Biochemist: This site on alpha-galactosidase mixes greasy helical side chains with loops bearing charges and exposed backbone. A binder has to cover that surface while compensating any polar group it takes away from water.

The target sequence is: MGPYGIGMLELCSFGRIQGGGAEATLEPLSEHLYEYKTHMIQNYGAGVQACYRGPRLYDTPQTKEMVTEVIQWYKKYRNILNSDIIHLRRPDARDWDGLMHVNPNLKEKGFAMFYNPTDTVMVRTIQLPLYYSGLTQTARVREQEGKPVTYRLDRNYTIELKVTIPANGYTWYVIEQ

The starting minibinder, 79 residues long, is: DNLEIRKEEDDGYVEFIILKKDDDGNEKYVYRLRIGHDASLEEILDLMQDVIDEAEKDGNPFSSRELPRVWNYIIDKMF

Predicted starting complex, target first:
Amino acid sequence: MGPYGIGMLELCSFGRIQGGGAEATLEPLSEHLYEYKTHMIQNYGAGVQACYRGPRLYDTPQTKEMVTEVIQWYKKYRNILNSDIIHLRRPDARDWDGLMHVNPNLKEKGFAMFYNPTDTVMVRTIQLPLYYSGLTQTARVREQEGKPVTYRLDRNYTIELKVTIPANGYTWYVIEQ
Amino acid sequence: DNLEIRKEEDDGYVEFIILKKDDDGNEKYVYRLRIGHDASLEEILDLMQDVIDEAEKDGNPFSSRELPRVWNYIIDKMF
């Protein structure tokens, strides 16, 4: 195994470099708490390491609590979050974007991330392709830590999912057998 | 590349050893974190921030490229 974090850090840095300081504009972190959280979630949710380019990890107990919460989330889902990705919709800053991790060898067969770059709550009906998940008949699907709902896969191995995404926010779904 | 990070197991804790050259490459600084196997995430974050602050006092602060390497190495090894 190669050095942990170096390759992932280079990917984050390459994709986030905007004249050597875009992420540093989140200082003070406590005044940009939601943006800082969303940035970390976008990185971990895409299976890359957190890539904040500033002088500190937290500035206040509030920021530290938020960072702790994000790391606990990453730890819980680390195996599926580091699995292969299919893109659901590429970002264009006008509508939702998202991706899904898939791994038929895990309990979490899929893990879908949905992002809303707009200032208003977004509701979308999304076709979620499950053919790489290894599921063939049904899928148990939950939003975040909510109650699972059973879906039947159609003949294209797809389910229809009604997704509500908070303004300037995200949600995630876990797919199991 | 001015940064090297290692992990060593010890009696009931993990020690992270950070070897860091200054910007000119003239001096080498060593920073250590000793983290108990049952340490909370909050304790781990405090220890990491202490190292960042110590480097700043030495006049050898972690750069914006170095901090994510330290953070991600420790998180990967502890969680």

How does it approach the problem?

Structural biologist: Mainly with two helices. From helix 1, L41, L45, M48 and I52 cover the target's L57, V67, T68 and I71, while D46 pairs with target K64. From helix 2, W71 and I75 join that patch, and N72 reaches a target loop. However plausible they sound, all the structures and binding effects here are computed, not measured.

Biochemist: Call the best design so far the incumbent, with each mutant built on it. Would ordering L45W give me a better binder than I have now?

Structural biologist: No, a worse one is predicted. The binder's L45 rests against target V67, and with tryptophan there is no reliable placement of the binder. The large indole probably doesn't fit the space that leucine fills.

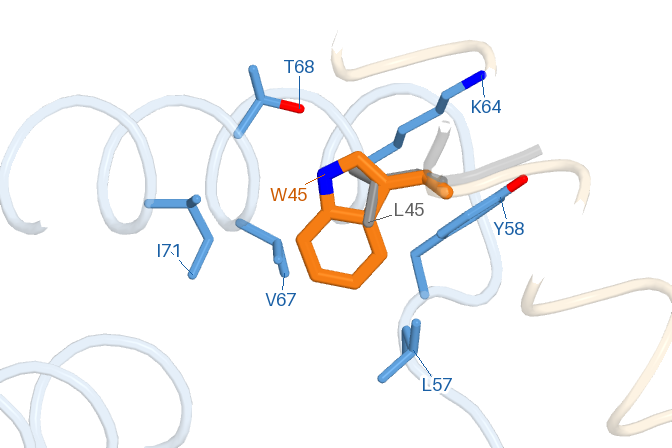
The binder's L45W swap, with the old side chain gray, the new one orange, and target residues including L57, V67 and T68 blue. Throughout, dashed lines are the polar contacts of just the one model drawn; some don't hold up in repeat predictions, and the text doesn't count them.

Biochemist: Is Q49L an improvement over the incumbent?

Structural biologist: No, it's a predicted step backward. The binder's Q49, on helix 1, hydrogen-bonds to the backbone of target L57 and lies against Y58. The mutant finds no convincing pose, perhaps because leucine leaves that backbone without a polar partner.

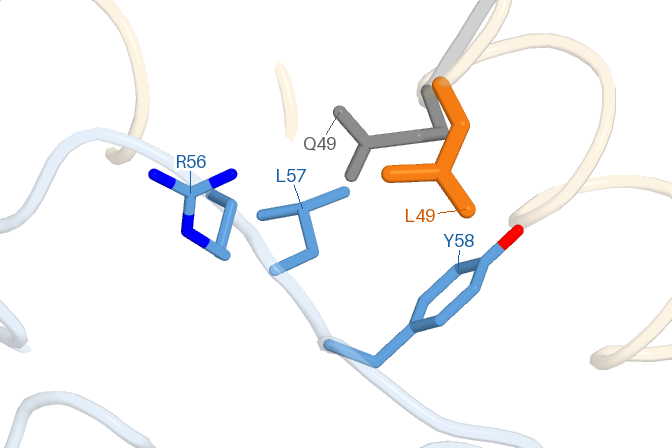
Q49L overlaid on the incumbent's pose, beside target R56, L57 and Y58.

Biochemist: How would you tag S64D: better, worse or tie?

Structural biologist: A tie, as modelled. On helix 2, the binder's S64 leans on target R53, whereas aspartate only grazes R53 and G54. An acid near arginine sounds attractive, but no salt bridge appears in this pose. Serine stays.

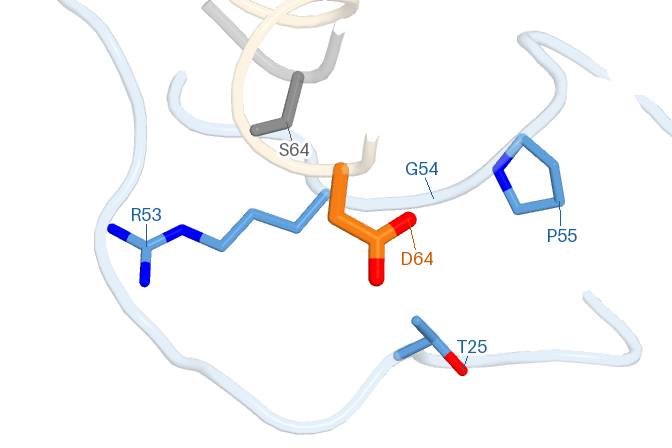
S64D with target R53, G54 and P55.

Biochemist: Does Q49R together with L67I favor or disfavor binding?

Structural biologist: Neither, by prediction. Arginine trades the bond to target L57 for one to the Y58 backbone, but sits near the like charge of target R56, which gains salt bridges to the binder's D53 and E56. At binder position 67, a glancing contact becomes packing against target P55 and L57. The binder's W71 also loses its hydrogen bond to target Y44. Gains and losses may cancel, and neither swap is kept.

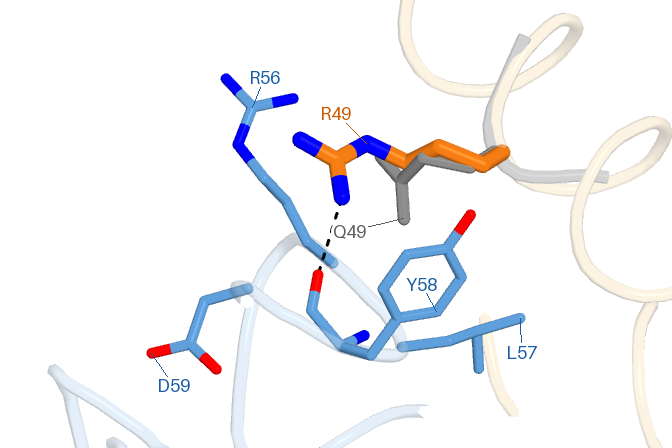
Q49R with target R56, L57, Y58 and D59.

Biochemist: Might R69M be expected to bind more poorly?

Structural biologist: No, similar binding is expected. Position 69 is on the binder's helix 2, but neither arginine nor methionine makes lasting contact with the target, which probably explains the indifference. The incumbent stands.

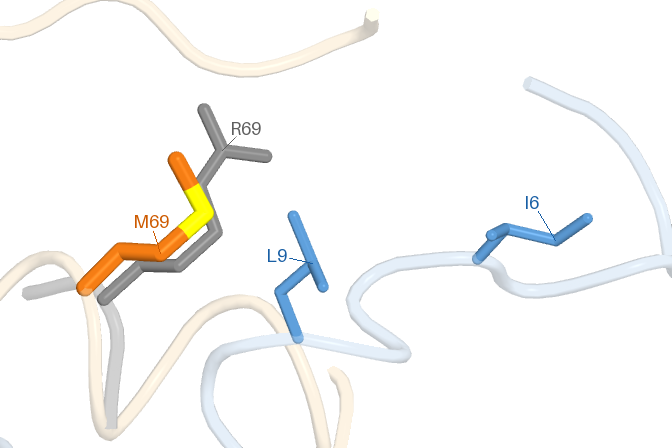
R69M with target I6 and L9.

Biochemist: Would I get a better binder by ordering L45G with L67I?

Structural biologist: No, the prediction is a worse one, with no dependable pose. Glycine removes the side chain that met target V67 and tends to loosen helices. I suspect it more than L67I, which appeared in an earlier tie, but neither swap is isolated.

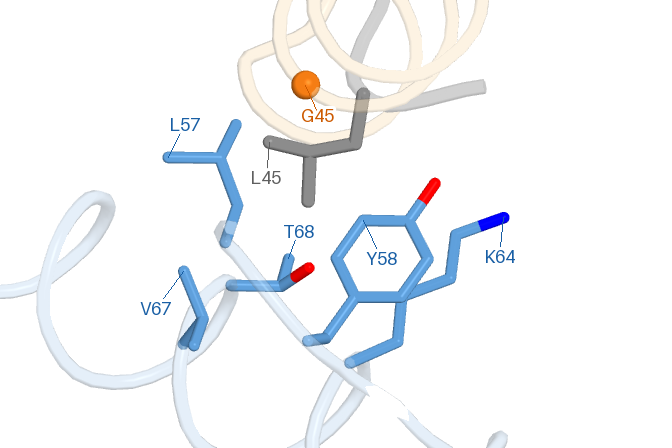
L45G with target L57, Y58, K64 and V67.

Biochemist: Does P68S improve on the incumbent?

Structural biologist: Yes, it's a predicted improvement, and we carry it forward. Proline in the binder's helix 2 only brushes target A50 and Y52, while serine hydrogen-bonds to the Y52 backbone. The pose shifts: binder I52 now meets target P55 and R56, and binder E56 pairs with R56. In exchange, binder W71 loses target Y44 and V67, and E42 leaves target K64. The new bond may be responsible, along with relieving a helix of proline.

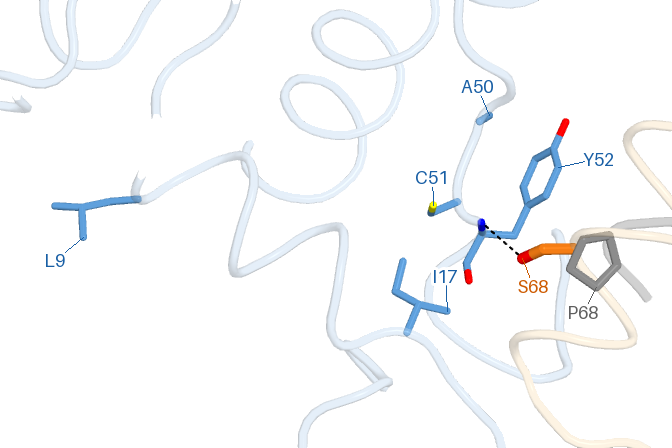
P68S with target A50, C51 and Y52.

Biochemist: Better, worse or tie for L45Y with N72Q?

Structural biologist: Worse, by a large computed margin. In the incumbent, L45 contacts target V67 and T68, and N72 bonds to the backbone of target A50. The mutant cannot be placed with confidence. Both replacements are bigger, so crowding is plausible, but I can't divide the blame.

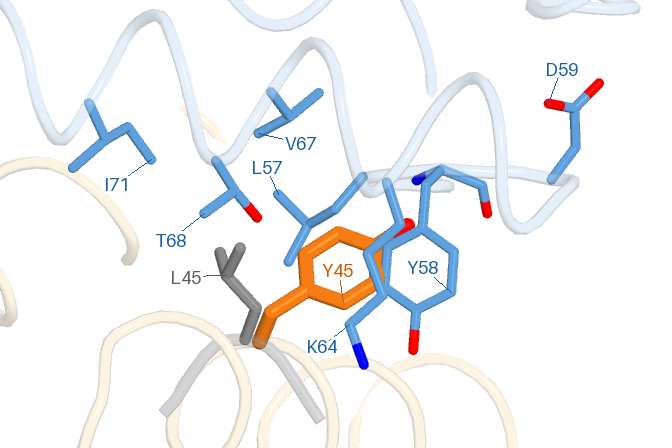
L45Y overlaid on the incumbent's pose, near target Y58, V67, T68 and I71.

Biochemist: With S68 in place, does S64D favor or disfavor binding?

Structural biologist: It strongly favors predicted binding and joins the incumbent. The binder's S64 now only skims target I17, G54 and P55, but aspartate settles against R53 and hydrogen-bonds to the G54 backbone. Binder Q49 gains a bond to the target's P55 backbone, L67 meets target Y52, and W71 recovers target Y44, though the salt bridge to target R56 and some packing go. The same swap tied earlier, so I infer that the shift caused by P68S lets the carboxylate reach its partners.

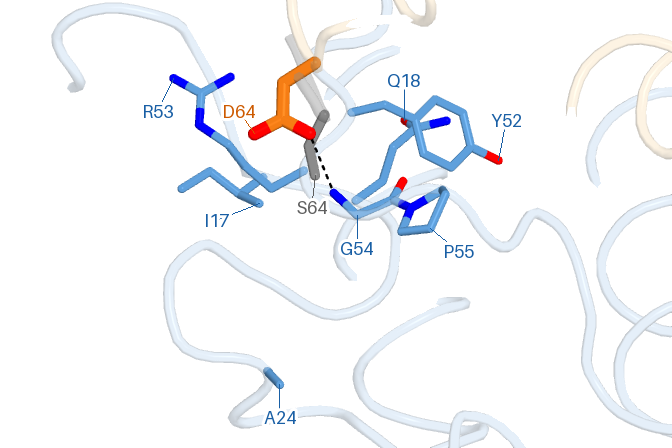
S64D with target I17, Y52, R53, G54 and P55.

Biochemist: Should I expect poorer binding from L41D with N72K?

Structural biologist: Yes, far poorer binding is expected. The binder's L41 covers target T68, I71 and Q72; aspartate abandons them for a salt bridge to K75. Lysine at binder position 72 reaches target N82 but drops the A50 backbone bond, and binder S68 switches from target Y52 to A50. The new polar contacts apparently don't repay the losses, though either swap could dominate.

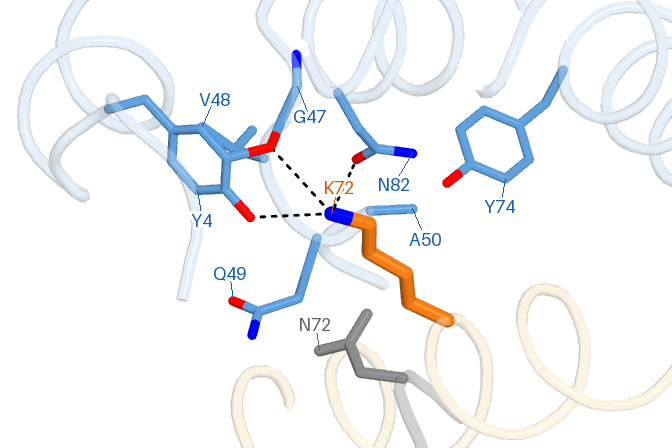
N72K with target Q49, A50, Y74 and N82.

Biochemist: Would ordering N72Q alone give me a better binder?

Structural biologist: No, a far worse one in the prediction. Asparagine fits against the target's Q49 and A50 and bonds to the A50 backbone. Glutamine bonds to target Y44 instead, while the binder's W71 loses that partner and its own Q49 loses target P55. The amide is the same, but an extra methylene seems to carry it past the useful position.

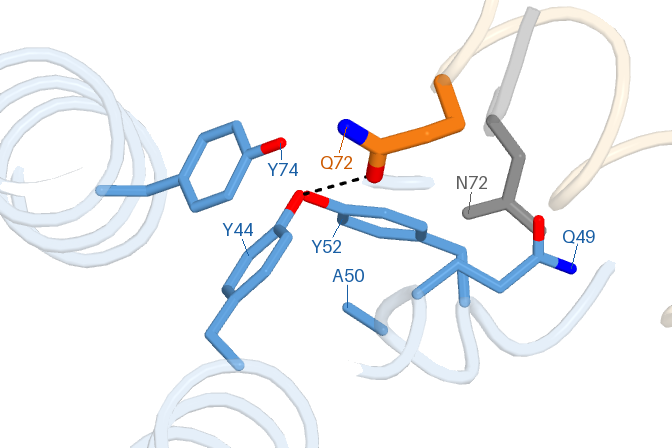
N72Q with target Y44, Q49 and A50.

Biochemist: Is Q49I an advance on the incumbent?

Structural biologist: No, it's computed to be a long step backward. The binder's glutamine now bonds to the backbone at target P55 and L57, and isoleucine yields no trustworthy pose. Leucine also lost, while arginine kept a backbone bond in a tied double mutant, so hydrogen bonding looks like the requirement.

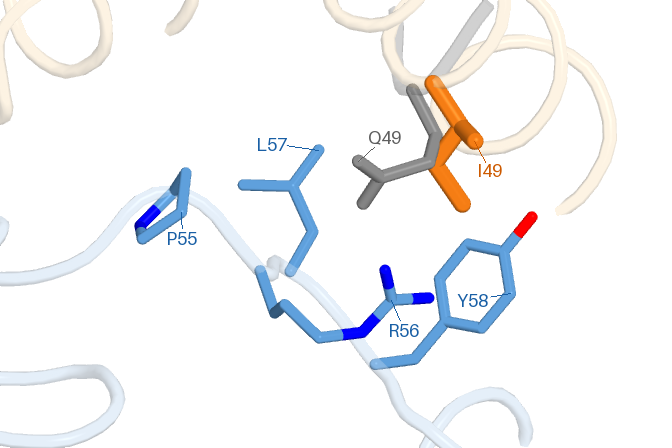
Q49I overlaid on the incumbent's pose, beside target P55, R56, L57 and Y58.

Biochemist: Which tag does I52M get: better, worse or tie?

Structural biologist: Worse, and the modelled drop is large. On helix 1, the binder's I52 spans target P55 and L57, while methionine keeps only L57. A branched, less flexible side chain may fit this loop more snugly, but the modest contact changes don't fully explain so large a loss.

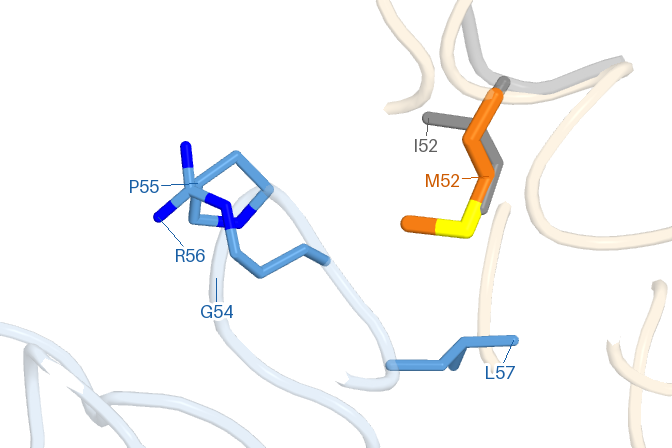
I52M with target G54, P55, R56 and L57.

Biochemist: Does L67A help or hinder binding?

Structural biologist: It's predicted to hinder it severely. The binder's L67 nestles against target Y52 and P55, which alanine cannot reach. Hydrogen bonds from binder Q49 to target P55 and from binder W71 to target Y44 also vanish, suggesting that leucine's bulk steadies the surrounding interface.

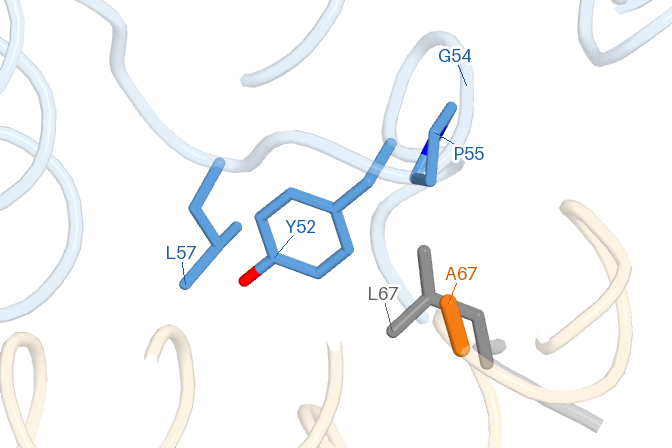
L67A with target Y52, G54, P55 and L57.

Biochemist: Might W71F with F79M bind more poorly?

Structural biologist: No, it's expected to bind better, and both swaps are kept. Phenylalanine at binder position 71 retains target A50, Y52, L57 and I71, giving up M40 and the hydrogen bond to Y44. At the binder's tail, methionine keeps target K75 and R78 and exchanges I71 for Y74, while its backbone bond to R78 is lost. A smaller ring or a more pliable tail may seat more easily, but the contacts don't settle why, or which swap deserves credit.

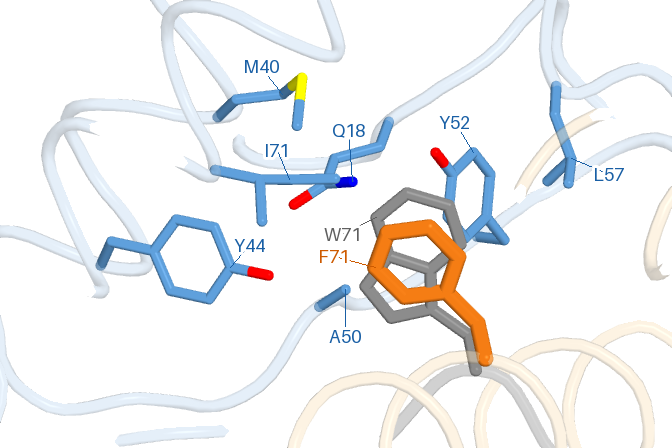
W71F with target M40, Y44, A50, Y52, L57 and I71.

Biochemist: Would L41A with I75L be a better binder to order?

Structural biologist: No, it's predicted to be worse. Alanine at binder position 41 still touches target I71 and Q72 but loses T68, while leucine at 75 meets target I71 as isoleucine did. Binder Q49 and I52 both lose target P55. Reduced hydrophobic coverage or a changed shape could be unsettling helix 1, though the swaps aren't separated.

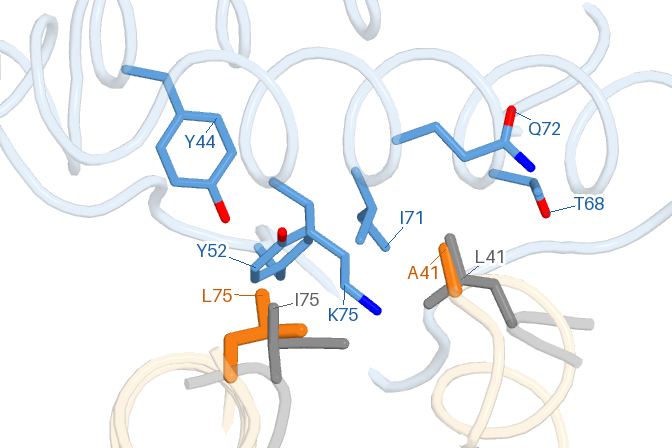
L41A and I75L with target T68, I71, Q72 and K75.

Biochemist: Which design comes out best overall?

Structural biologist: The one carrying S64D, P68S, W71F and F79M. It is predicted to bind far better than the start, with a confidently modelled interface in which its D64 also forms a salt bridge with target R53.

Its sequence is: DNLEIRKEEDDGYVEFIILKKDDDGNEKYVYRLRIGHDASLEEILDLMQDVIDEAEKDGNPFSDRELSRVFNYIIDKMM

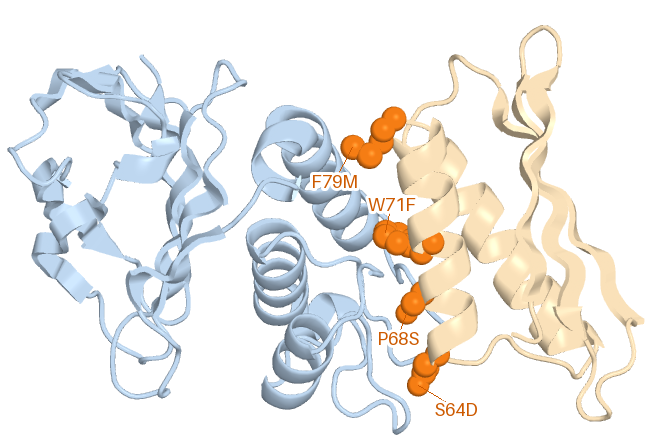
The whole final complex, with the target pale blue, the binder pale orange, and side chains that differ from the start as orange spheres.

Biochemist: So what does this target want from a binder?

Structural biologist: The predictions favor polar side chains of just the length to reach the target's loop backbone: binder Q49 to target P55 and L57, N72 to target A50, S68 to target Y52, and D64 to target G54. That aspartate pays off only once serine has replaced the proline at 68.

Around those bonds, they favor closely fitted hydrophobic residues on the binder: leucine at 45 and 67, isoleucine at 52, probably leucine at 41, and F71 together with M79. They argue against large aromatics at 45, and probably glycine too, as well as purely greasy residues at 49, methionine at 52, alanine at 67, and longer side chains at 72. An extra salt bridge appears to be no substitute for that fit.